# Designing a Helical Binder for the Small Subunit of Pivalyl-CoA Mutase

The target is the small subunit of pivalyl-CoA mutase, a bacterial enzyme. The site is chemically mixed. Target residues L18, W45, L68, L73, I97 and P99 offer greasy surface, while D19, D71, E100 and E102 bring negative charge and K77 a positive one. Loops around I16–L18 and Q46 also expose backbone groups that can hydrogen-bond. A binder must cover the greasy parts without leaving the polar ones unsatisfied.

Target sequence: MIHAGTRPLRVLVTKIGLDGHDRGSRIVAAYLRDAGMEVIYTPPWQTIPGVVKLATEEDVDVIGISSLATDHLIVPKMMEALRAAGLGHVGVVVGGIVPEAEQSALAAAGVSRVFGPGAAREEIVECVTALGQKSRAERVDDYSEANP

The binder is an 80-residue helical miniprotein. Helices 1, 2 and 3 supply its main contacts.

Starting binder sequence: MTRLERYLEYGESPEQQFIIAANYFLVENPEAYEEAIEIFRSDRSSEDIAAEFLRFAARKGASDEVYRKLVELYYRIYLQ

Computed backbone of the complex, before any changes:
Amino acid sequence: MIHAGTRPLRVLVTKIGLDGHDRGSRIVAAYLRDAGMEVIYTPPWQTIPGVVKLATEEDVDVIGISSLATDHLIVPKMMEALRAAGLGHVGVVVGGIVPEAEQSALAAAGVSRVFGPGAAREEIVECVTALGQKSRAERVDDYSEANP
Amino acid sequence: MTRLERYLEYGESPEQQFIIAANYFLVENPEAYEEAIEIFRSDRSSEDIAAEFLRFAARKGASDEVYRKLVELYYRIYLQ
């Protein structure tokens, strides 16, 4: 019998800016867990190298970042670091407070979706599900296949 | 209105505005990022963290606009 089963989608929910308030991120993590995803949740104040290392070690499908108006401004550097580490397939979403004028720059850097603070649970879950499935389909195999 | 001032309008409290300005300092001084993270990760009071960050920002050459705003907000939060 051939099983088509796959492991749950794995999402890293993290904060890379200086904002230490994480109540919104905890709520989003709960939404994703309730939807059957495996959520890796970090405390605030993570470095970009630390996020890249964790995303590699845990083989994550999606990274979610929260912003208080300026935290998102360092996300393009994280996108470059992900690509340099062979993680260009990993989906990235940003949530929270992101000025509308700055959302196109995030999209140009490779961010797949920006959510405002009023985004519905179902909207978040559906988007992250689709993005995680896309991420798995796009995973780069260098010269050997990564083991699950 | 300056770029910093536009971001500060999203802050709902002086505490949020301090964080907004501190992140803006990092945009202007990206080499300071990891050291700033270590200041905020410390197991100290929020006032001690903010005071240490002010000294750090001055050492790293924060622009006058950013530094004056950080100092103003520090006083509004902690020294009023």
């Amino acid at each position: 019998m051939i099983h088509a089963g796959t492991r749950p989608l794995r999402v890293l929910v993290t904060k890379i800016g200086l904002d230490g308030h994480d109540r919104g991120s905890r709520i989003v993590a709960a939404y994703l867990r309730d939807a059957g995803m495996e959520v890796i949740y970090t405390p605030p104040w993570q470095t970009i190298p630390g996020v890249v290392k964790l995303a590699t070690e845990e083989d994550v499908d999606v990274i979610g970042i929260s912003s208080l108006a300026t935290d998102h401004l360092i996300v393009p550097k994280m996108m470059e670091a992900l690509r340099a580490a062979g993680l260009g397939h990993v989906g990235v979403v940003v949530g929270g407070i992101v000025p509308e004028a700055e959302q196109s720059a995030l999209a140009a850097a490779g961010v797949s979706r920006v959510f405002g603070p009023g985004a519905a649970r179902e909207e978040i879950v559906e988007c992250v599900t689709a993005l995680g499935q896309k991420s798995r389909a796009e995973r780069v195999d260098d010269y050997s296949e990564a083991n699950p | 209105m300056t770029r910093l001032e536009r971001y500060l309008e999203y802050g709902e409290s002086p505490e949020q505005q301090f964080i907004i300005a501190a992140n803006y300092f990092l945009v202007e001084n990206p080499e300071a990022y990891e050291e700033a993270i270590e200041i905020f990760r410390s197991d100290r009071s929020s006032e001690d963290i903010a005071a240490e960050f002010l000294r750090f920002a001055a050492r790293k050459g924060a622009s006058d606009e950013v530094y004056r705003k950080l100092v103003e907000l520090y006083y509004r939060i902690y020294l009023q």

Every structure and every outcome here is computed by a prediction model; nothing was measured in the lab. Each round tests two substitutions together against the running best, which at first is the starting design.

## 1. R3→L and Y33→S

The substitutions are R3→L in helix 1 and Y33→S in helix 3. Predicted binding is greatly reduced, so the starting design remains the running best. Binder Y33 had packed against target I16, T47, I48 and I74, with side-chain hydrogen bonds to the backbone of I16 and Q46. S33 keeps none of this. R3 had only grazed L73, and L3 loses even that. Serine is probably too small to replace the tyrosine, though the pairing leaves the blame formally shared.

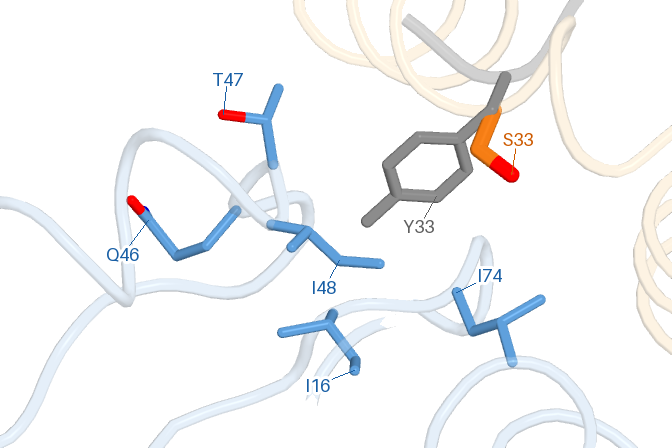
Binder Y33→S beside target I16, Q46, T47, I48 and I74, with the old side chain gray, the new one orange and the target blue. Only one of the repeated predictions is pictured each time, with dashes for its possible hydrogen bonds; the discussion ignores those that don't recur across predictions.

## 2. Y33→T and E34→I

Next come Y33→T and its helix 3 neighbor E34→I. The pair is disfavored by the calculation and is not kept. T33 retains only a slight touch on target I74. I34 holds E34's packing on T47 and adds P49, while binder I37 gains G17 and Q46. The backbone hydrogen bond from binder I20 to T70 disappears. The new greasy contacts apparently do not make up for what is lost, most visibly at position 33.

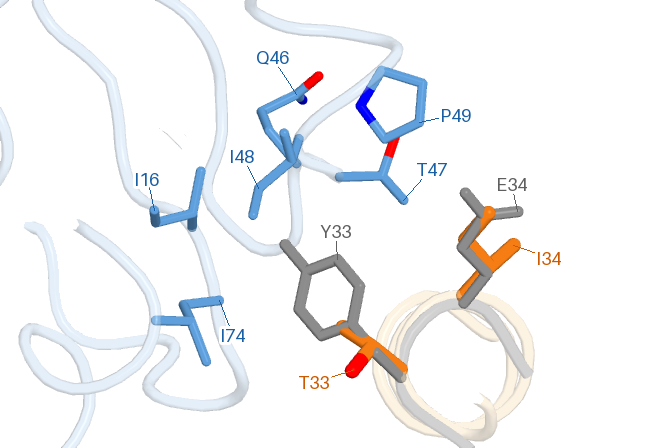
Binder Y33→T and E34→I near target I16, Q46, T47, I48, P49 and I74.

## 3. R3→K and Y7→H

Both substitutions are in helix 1: R3→K and Y7→H. The result is less likely to bind, by the model, and the starting design stays in place. Y7 packs on target T70, L73, P99 and E102 and hydrogen-bonds to E102. H7 keeps that hydrogen bond and gains one to the backbone of A69, but no longer packs on P99. K3 makes only light contact with L73 and E102. Histidine's smaller, more polar ring may cover the greasy surface less well.

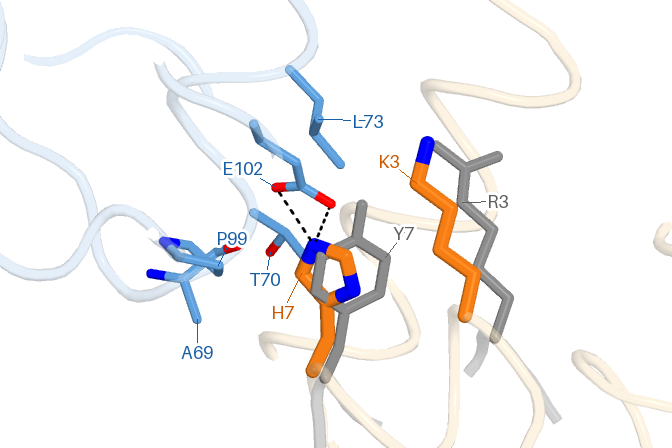
Binder Y7→H and R3→K near target A69, T70, L73, P99 and E102.

## 4. P30→D and Y33→Q

Here P30→D and Y33→Q change two positions in helix 3. Predicted binding is reduced, and neither is carried forward. D30 does form a salt bridge with target K77, which P30 merely brushed. Q33, however, packs only on I74 and has lost both backbone hydrogen bonds, and binder I37 no longer packs on L18. One new charge pair at the edge seems not to offset the thinner contact elsewhere.

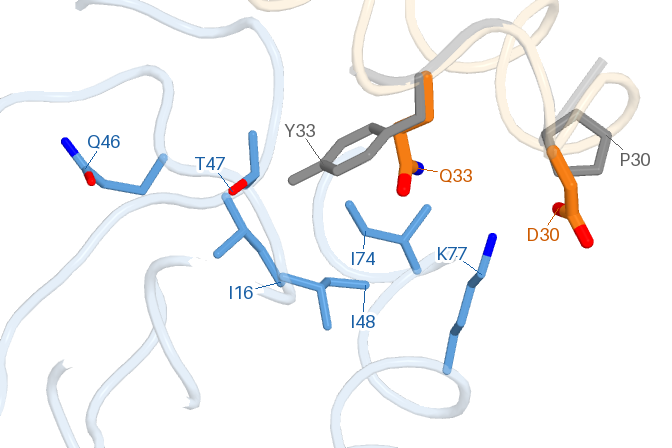
Binder Y33→Q and P30→D near target I16, Q46, T47, I48, I74 and K77.

## 5. Y33→Q and F40→Y

Y33→Q returns, now with F40→Y, also in helix 3. Once more the running best stands, as predicted binding is reduced. This time Q33 hydrogen-bonds to the backbone of target I16, Q46 and I48, yet it packs only on T47 and I74. Y40 packs on L18 and W45 just as F40 did. Hydrogen bonding alone may therefore be insufficient at position 33, where glutamine lacks tyrosine's broad aromatic face.

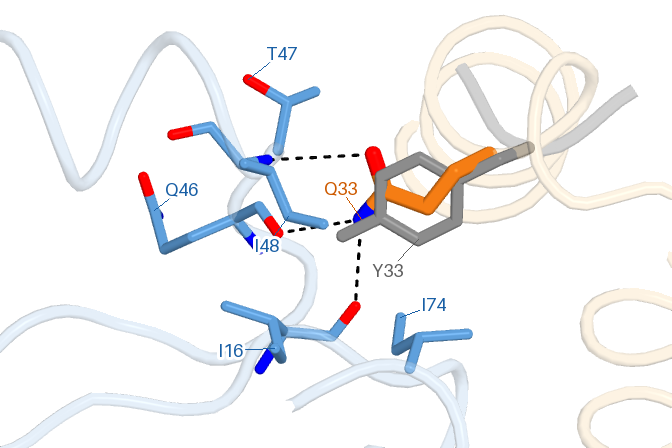
Binder Y33→Q near target I16, Q46, T47, I48 and I74.

## 6. Y7→V and A36→W

This round pairs Y7→V in helix 1 with A36→W in helix 3. The calculation strongly disfavors it, and the starting design is retained. The model cannot place either new side chain with confidence, so there are no contacts to interpret. Y7 had both packing and a hydrogen bond to target E102, and valine cannot form that side-chain hydrogen bond. Tryptophan is also far bulkier than alanine, which sits close to L18. Either change could be responsible.

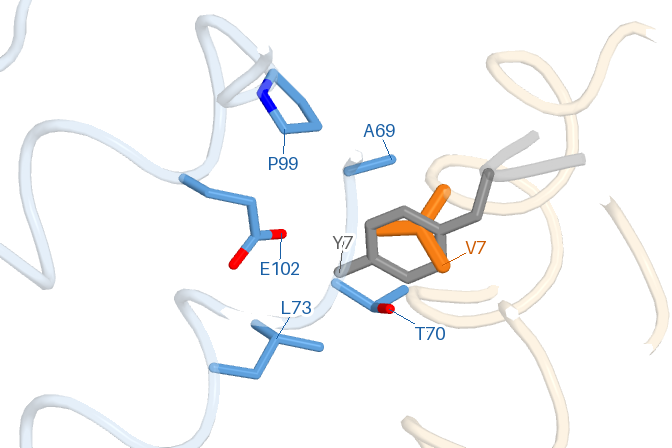
Binder Y7→V near target A69, T70, L73, P99 and E102.

## 7. V27→I and R41→K

V27→I in helix 2 and R41→K in helix 3 are both conservative. Even so, predicted binding is reduced, and the running best is unchanged. I27 packs on target L73 exactly as V27 did, and K41 packs on W45, which R41 only skimmed. On paper nothing is lost, so the contacts do not explain this result.

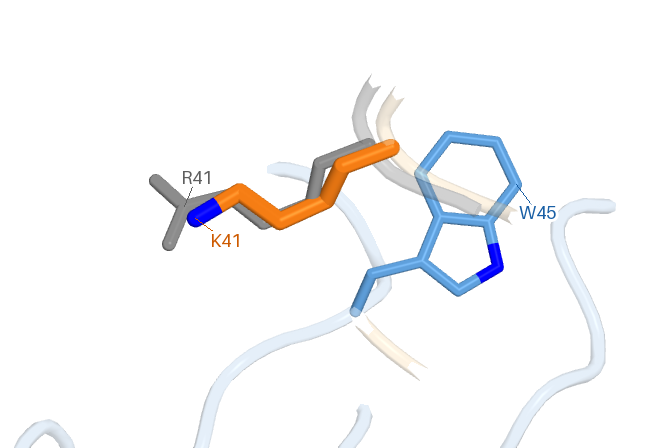
Binder R41→K near target W45.

## 8. I19→V and E34→D

I19→V in helix 2 and E34→D in helix 3 each trim a side chain. The pair is less likely to bind, by the model, and is set aside. V19 still packs on target D19 and adds L18. D34 retains only a faint touch on T47, where E34 had packed, and binder Y33 loses its packing on I48. The shorter acid may reach the target less well, but the two effects cannot be separated.

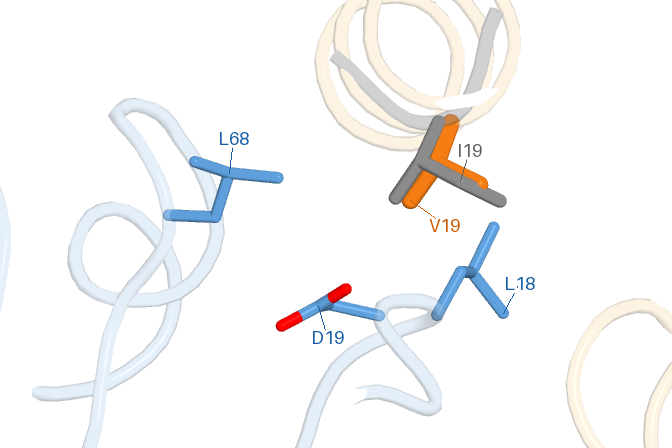
Binder I19→V near target L18, D19 and L68.

## 9. F40→Y and D64→E

F40→Y reappears, this time with D64→E in helix 5. Predicted binding is improved, and both substitutions enter the running best. Y40 packs on the same target residues as F40, L18 and W45, and position 64 touches the target neither before nor after. The listed contacts therefore do not account for the gain. Tyrosine does keep the aromatic ring while adding a polar group, which may suit this partly polar edge.

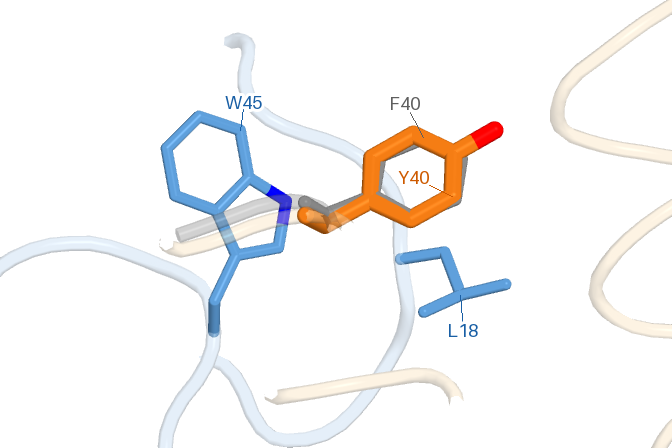
Binder F40→Y near target L18 and W45.

## 10. Y33→W and R41→L

On the updated design, Y33→W and R41→L alter helix 3. Predicted binding falls sharply, so the round 9 design stays. W33 packs on target G17 and I74 but loses the hydrogen bonds to the backbone of I16 and Q46, along with packing on I16, T47 and I48. L41 gains packing on W45, and binder N23 gains a hydrogen bond to T70. Aromatic bulk without tyrosine's hydroxyl seems a poor substitute at position 33.

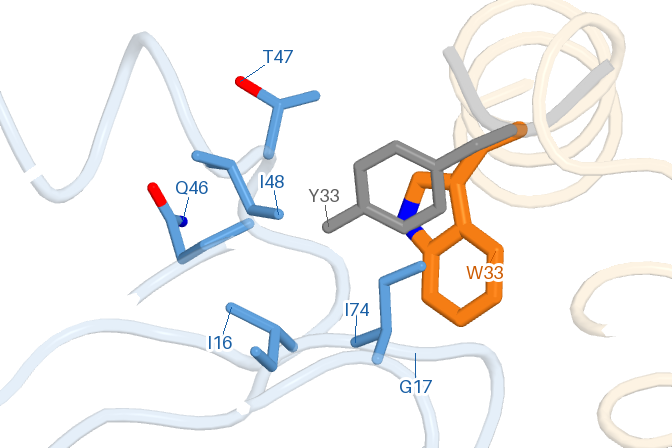
Binder Y33→W near target I16, G17, Q46, T47, I48 and I74.

## 11. A22→T and Y24→L

A22→T and Y24→L both fall in helix 2. They are disfavored by the calculation and dropped. Neither position does much directly: T22 grazes target L18 as A22 did, and L24 lightly touches T70 and L73. The losses are nearby, where I19 no longer packs on L18, I20 loses its backbone hydrogen bond to T70, and N23 stops packing on D71 despite a new hydrogen bond to T70. Helix 2 may have shifted slightly, but that is only an inference.

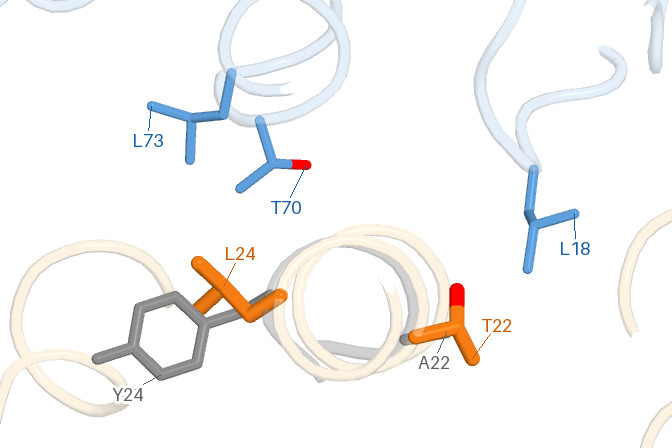
Binder Y24→L and A22→T near target L18, T70 and L73.

## 12. I20→T and N23→P

Two more helix 2 positions change: I20→T and N23→P. Predicted binding is much reduced, and the running best holds. I20 had packed on target L68 and A69, while the side chain of N23 hydrogen-bonded to the backbone of L18 and to D71. Neither replacement is confidently placed. Proline commonly disrupts helices and cannot supply asparagine's side-chain hydrogen bonds, a likely but unisolated cause.

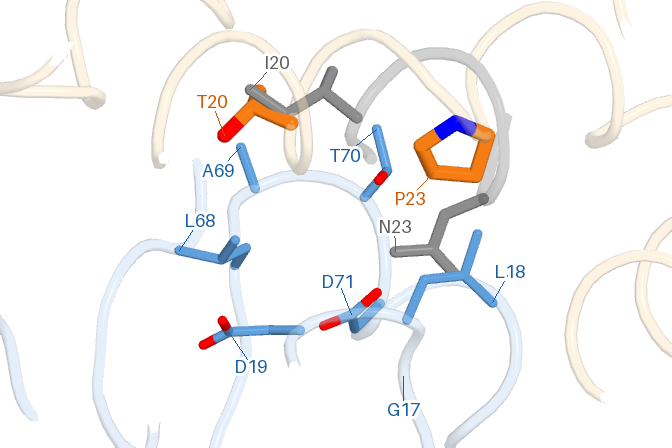
Binder N23→P and I20→T near target G17, L18, D19, L68, A69, T70 and D71.

## 13. E9→K and A36→V

E9→K lies in helix 1 and A36→V in helix 3. The model makes this pair less likely to bind, and it goes no further. Position 9 has no lasting contact in either form. V36 packs on target L18, which A36 only skirted, but Y33 loses packing on I16 and F53 loses L18. The added bulk may crowd its neighbors, so that one contact is bought with others.

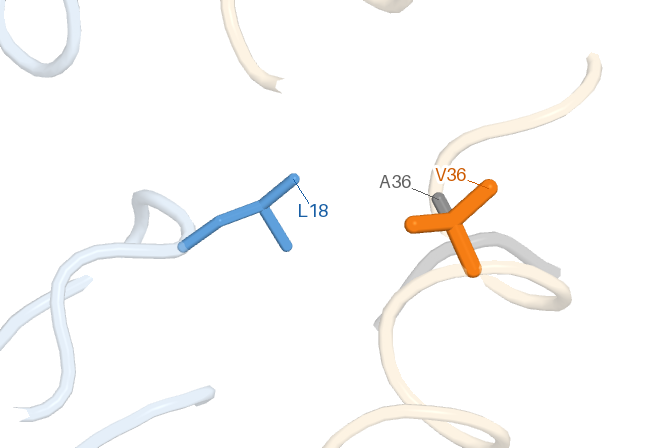
Binder A36→V near target L18.

## 14. Y40→D and R41→K

Y40→D and R41→K are adjacent in helix 3. Together they leave predicted binding far lower, and Y40 and R41 remain. D40 hydrogen-bonds to target W45 and still packs on it, but loses L18. K41 makes no lasting contact, and Y33 gives up its hydrogen bond to the backbone of I16. A small charged side chain is probably a poor match for the greasy surface that Y40 covers.

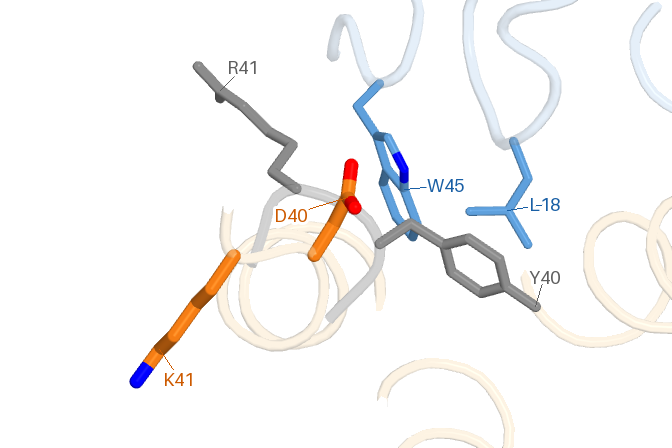
Binder Y40→D and R41→K near target L18 and W45.

## 15. L26→I and I37→V

L26→I in helix 2 and I37→V in helix 3 are subtle changes of shape. Predicted binding is improved, and both join the running best. I26 packs on target L18 as L26 did, and V37 keeps W45 and T47 but gives up L18. Nearby, Y33 trades its I16 contacts for packing on G17 and a hydrogen bond to that residue's backbone, while P30 now packs on K77. A slimmer side chain at 37 may allow this resettling, but the pair was never split.

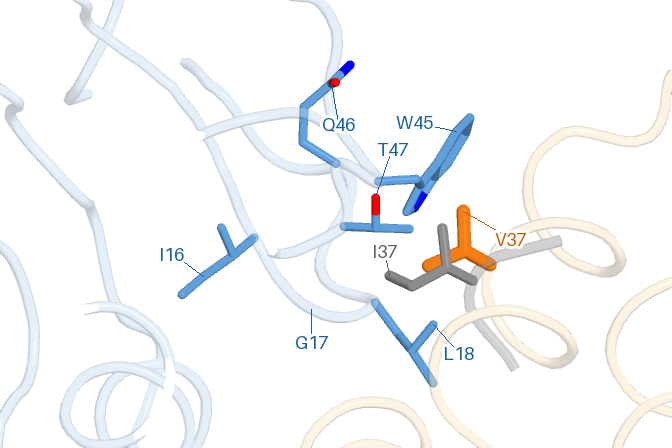
Binder I37→V near target I16, G17, L18, W45, Q46 and T47.

## 16. Y10→Q and E34→K

The substitutions are Y10→Q in helix 1 and E34→K in helix 3. The calculation strongly disfavors them, and the round 15 design stands. Q10 still packs on target A69 and I97 but loses P99. K34 has no lasting contact, where E34 had packed on T47 and P49, and P30 loses K77. Glutamine lacks the aromatic ring that suits this greasy patch, though K34 may be equally to blame.

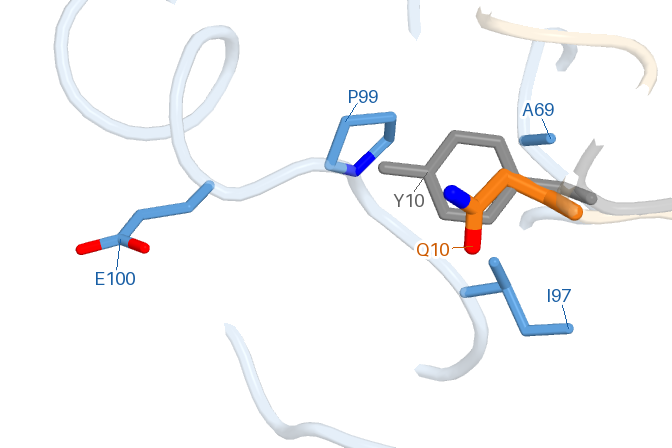
Binder Y10→Q near target A69, I97, P99 and E100.

## The design that emerges

The overall best is the round 15 design, which carries L26→I, I37→V, F40→Y and D64→E. Its predicted binding is far better than the starting design's.

Final binder sequence: MTRLERYLEYGESPEQQFIIAANYFIVENPEAYEEAVEIYRSDRSSEDIAAEFLRFAARKGASEEVYRKLVELYYRIYLQ

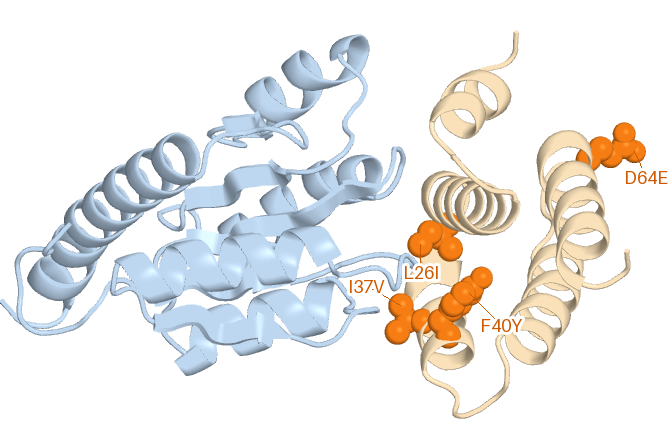
The whole final complex, with the target pale blue, the binder pale orange and the side chains that differ from the start shown as orange spheres.

## What this target wants from a binder

The predictions favor a tyrosine at position 33, able both to pack among T47, I48 and I74 and to hydrogen-bond to the loop backbone. Serine, threonine, glutamine and tryptophan all came with losses, always alongside a second substitution. Glutamine could keep the hydrogen bonds and tryptophan the aromatic bulk, but neither kept both.

Tyrosine is also favored at positions 7 and 10, over the greasy patch near L73, I97 and P99, with Y7 hydrogen-bonding to E102 as well. At position 40, facing L18 and W45, an aromatic side chain looks right: tyrosine appears in a winning pair, aspartate in a heavily losing one.

In helix 2, I20 and N23 pair greasy packing with hydrogen bonds, and a threonine and proline there are best avoided. Positions 26 and 37 accept compact, branched greasy side chains, at least as a pair. Position 36 seems to prefer small alanine, since both valine and tryptophan came with losses.

Finally, an added contact is no guarantee. The salt bridge to K77 and the extra packing on W45 both appeared in losing rounds, so the predictions favor preserving the central network over collecting contacts at its edge.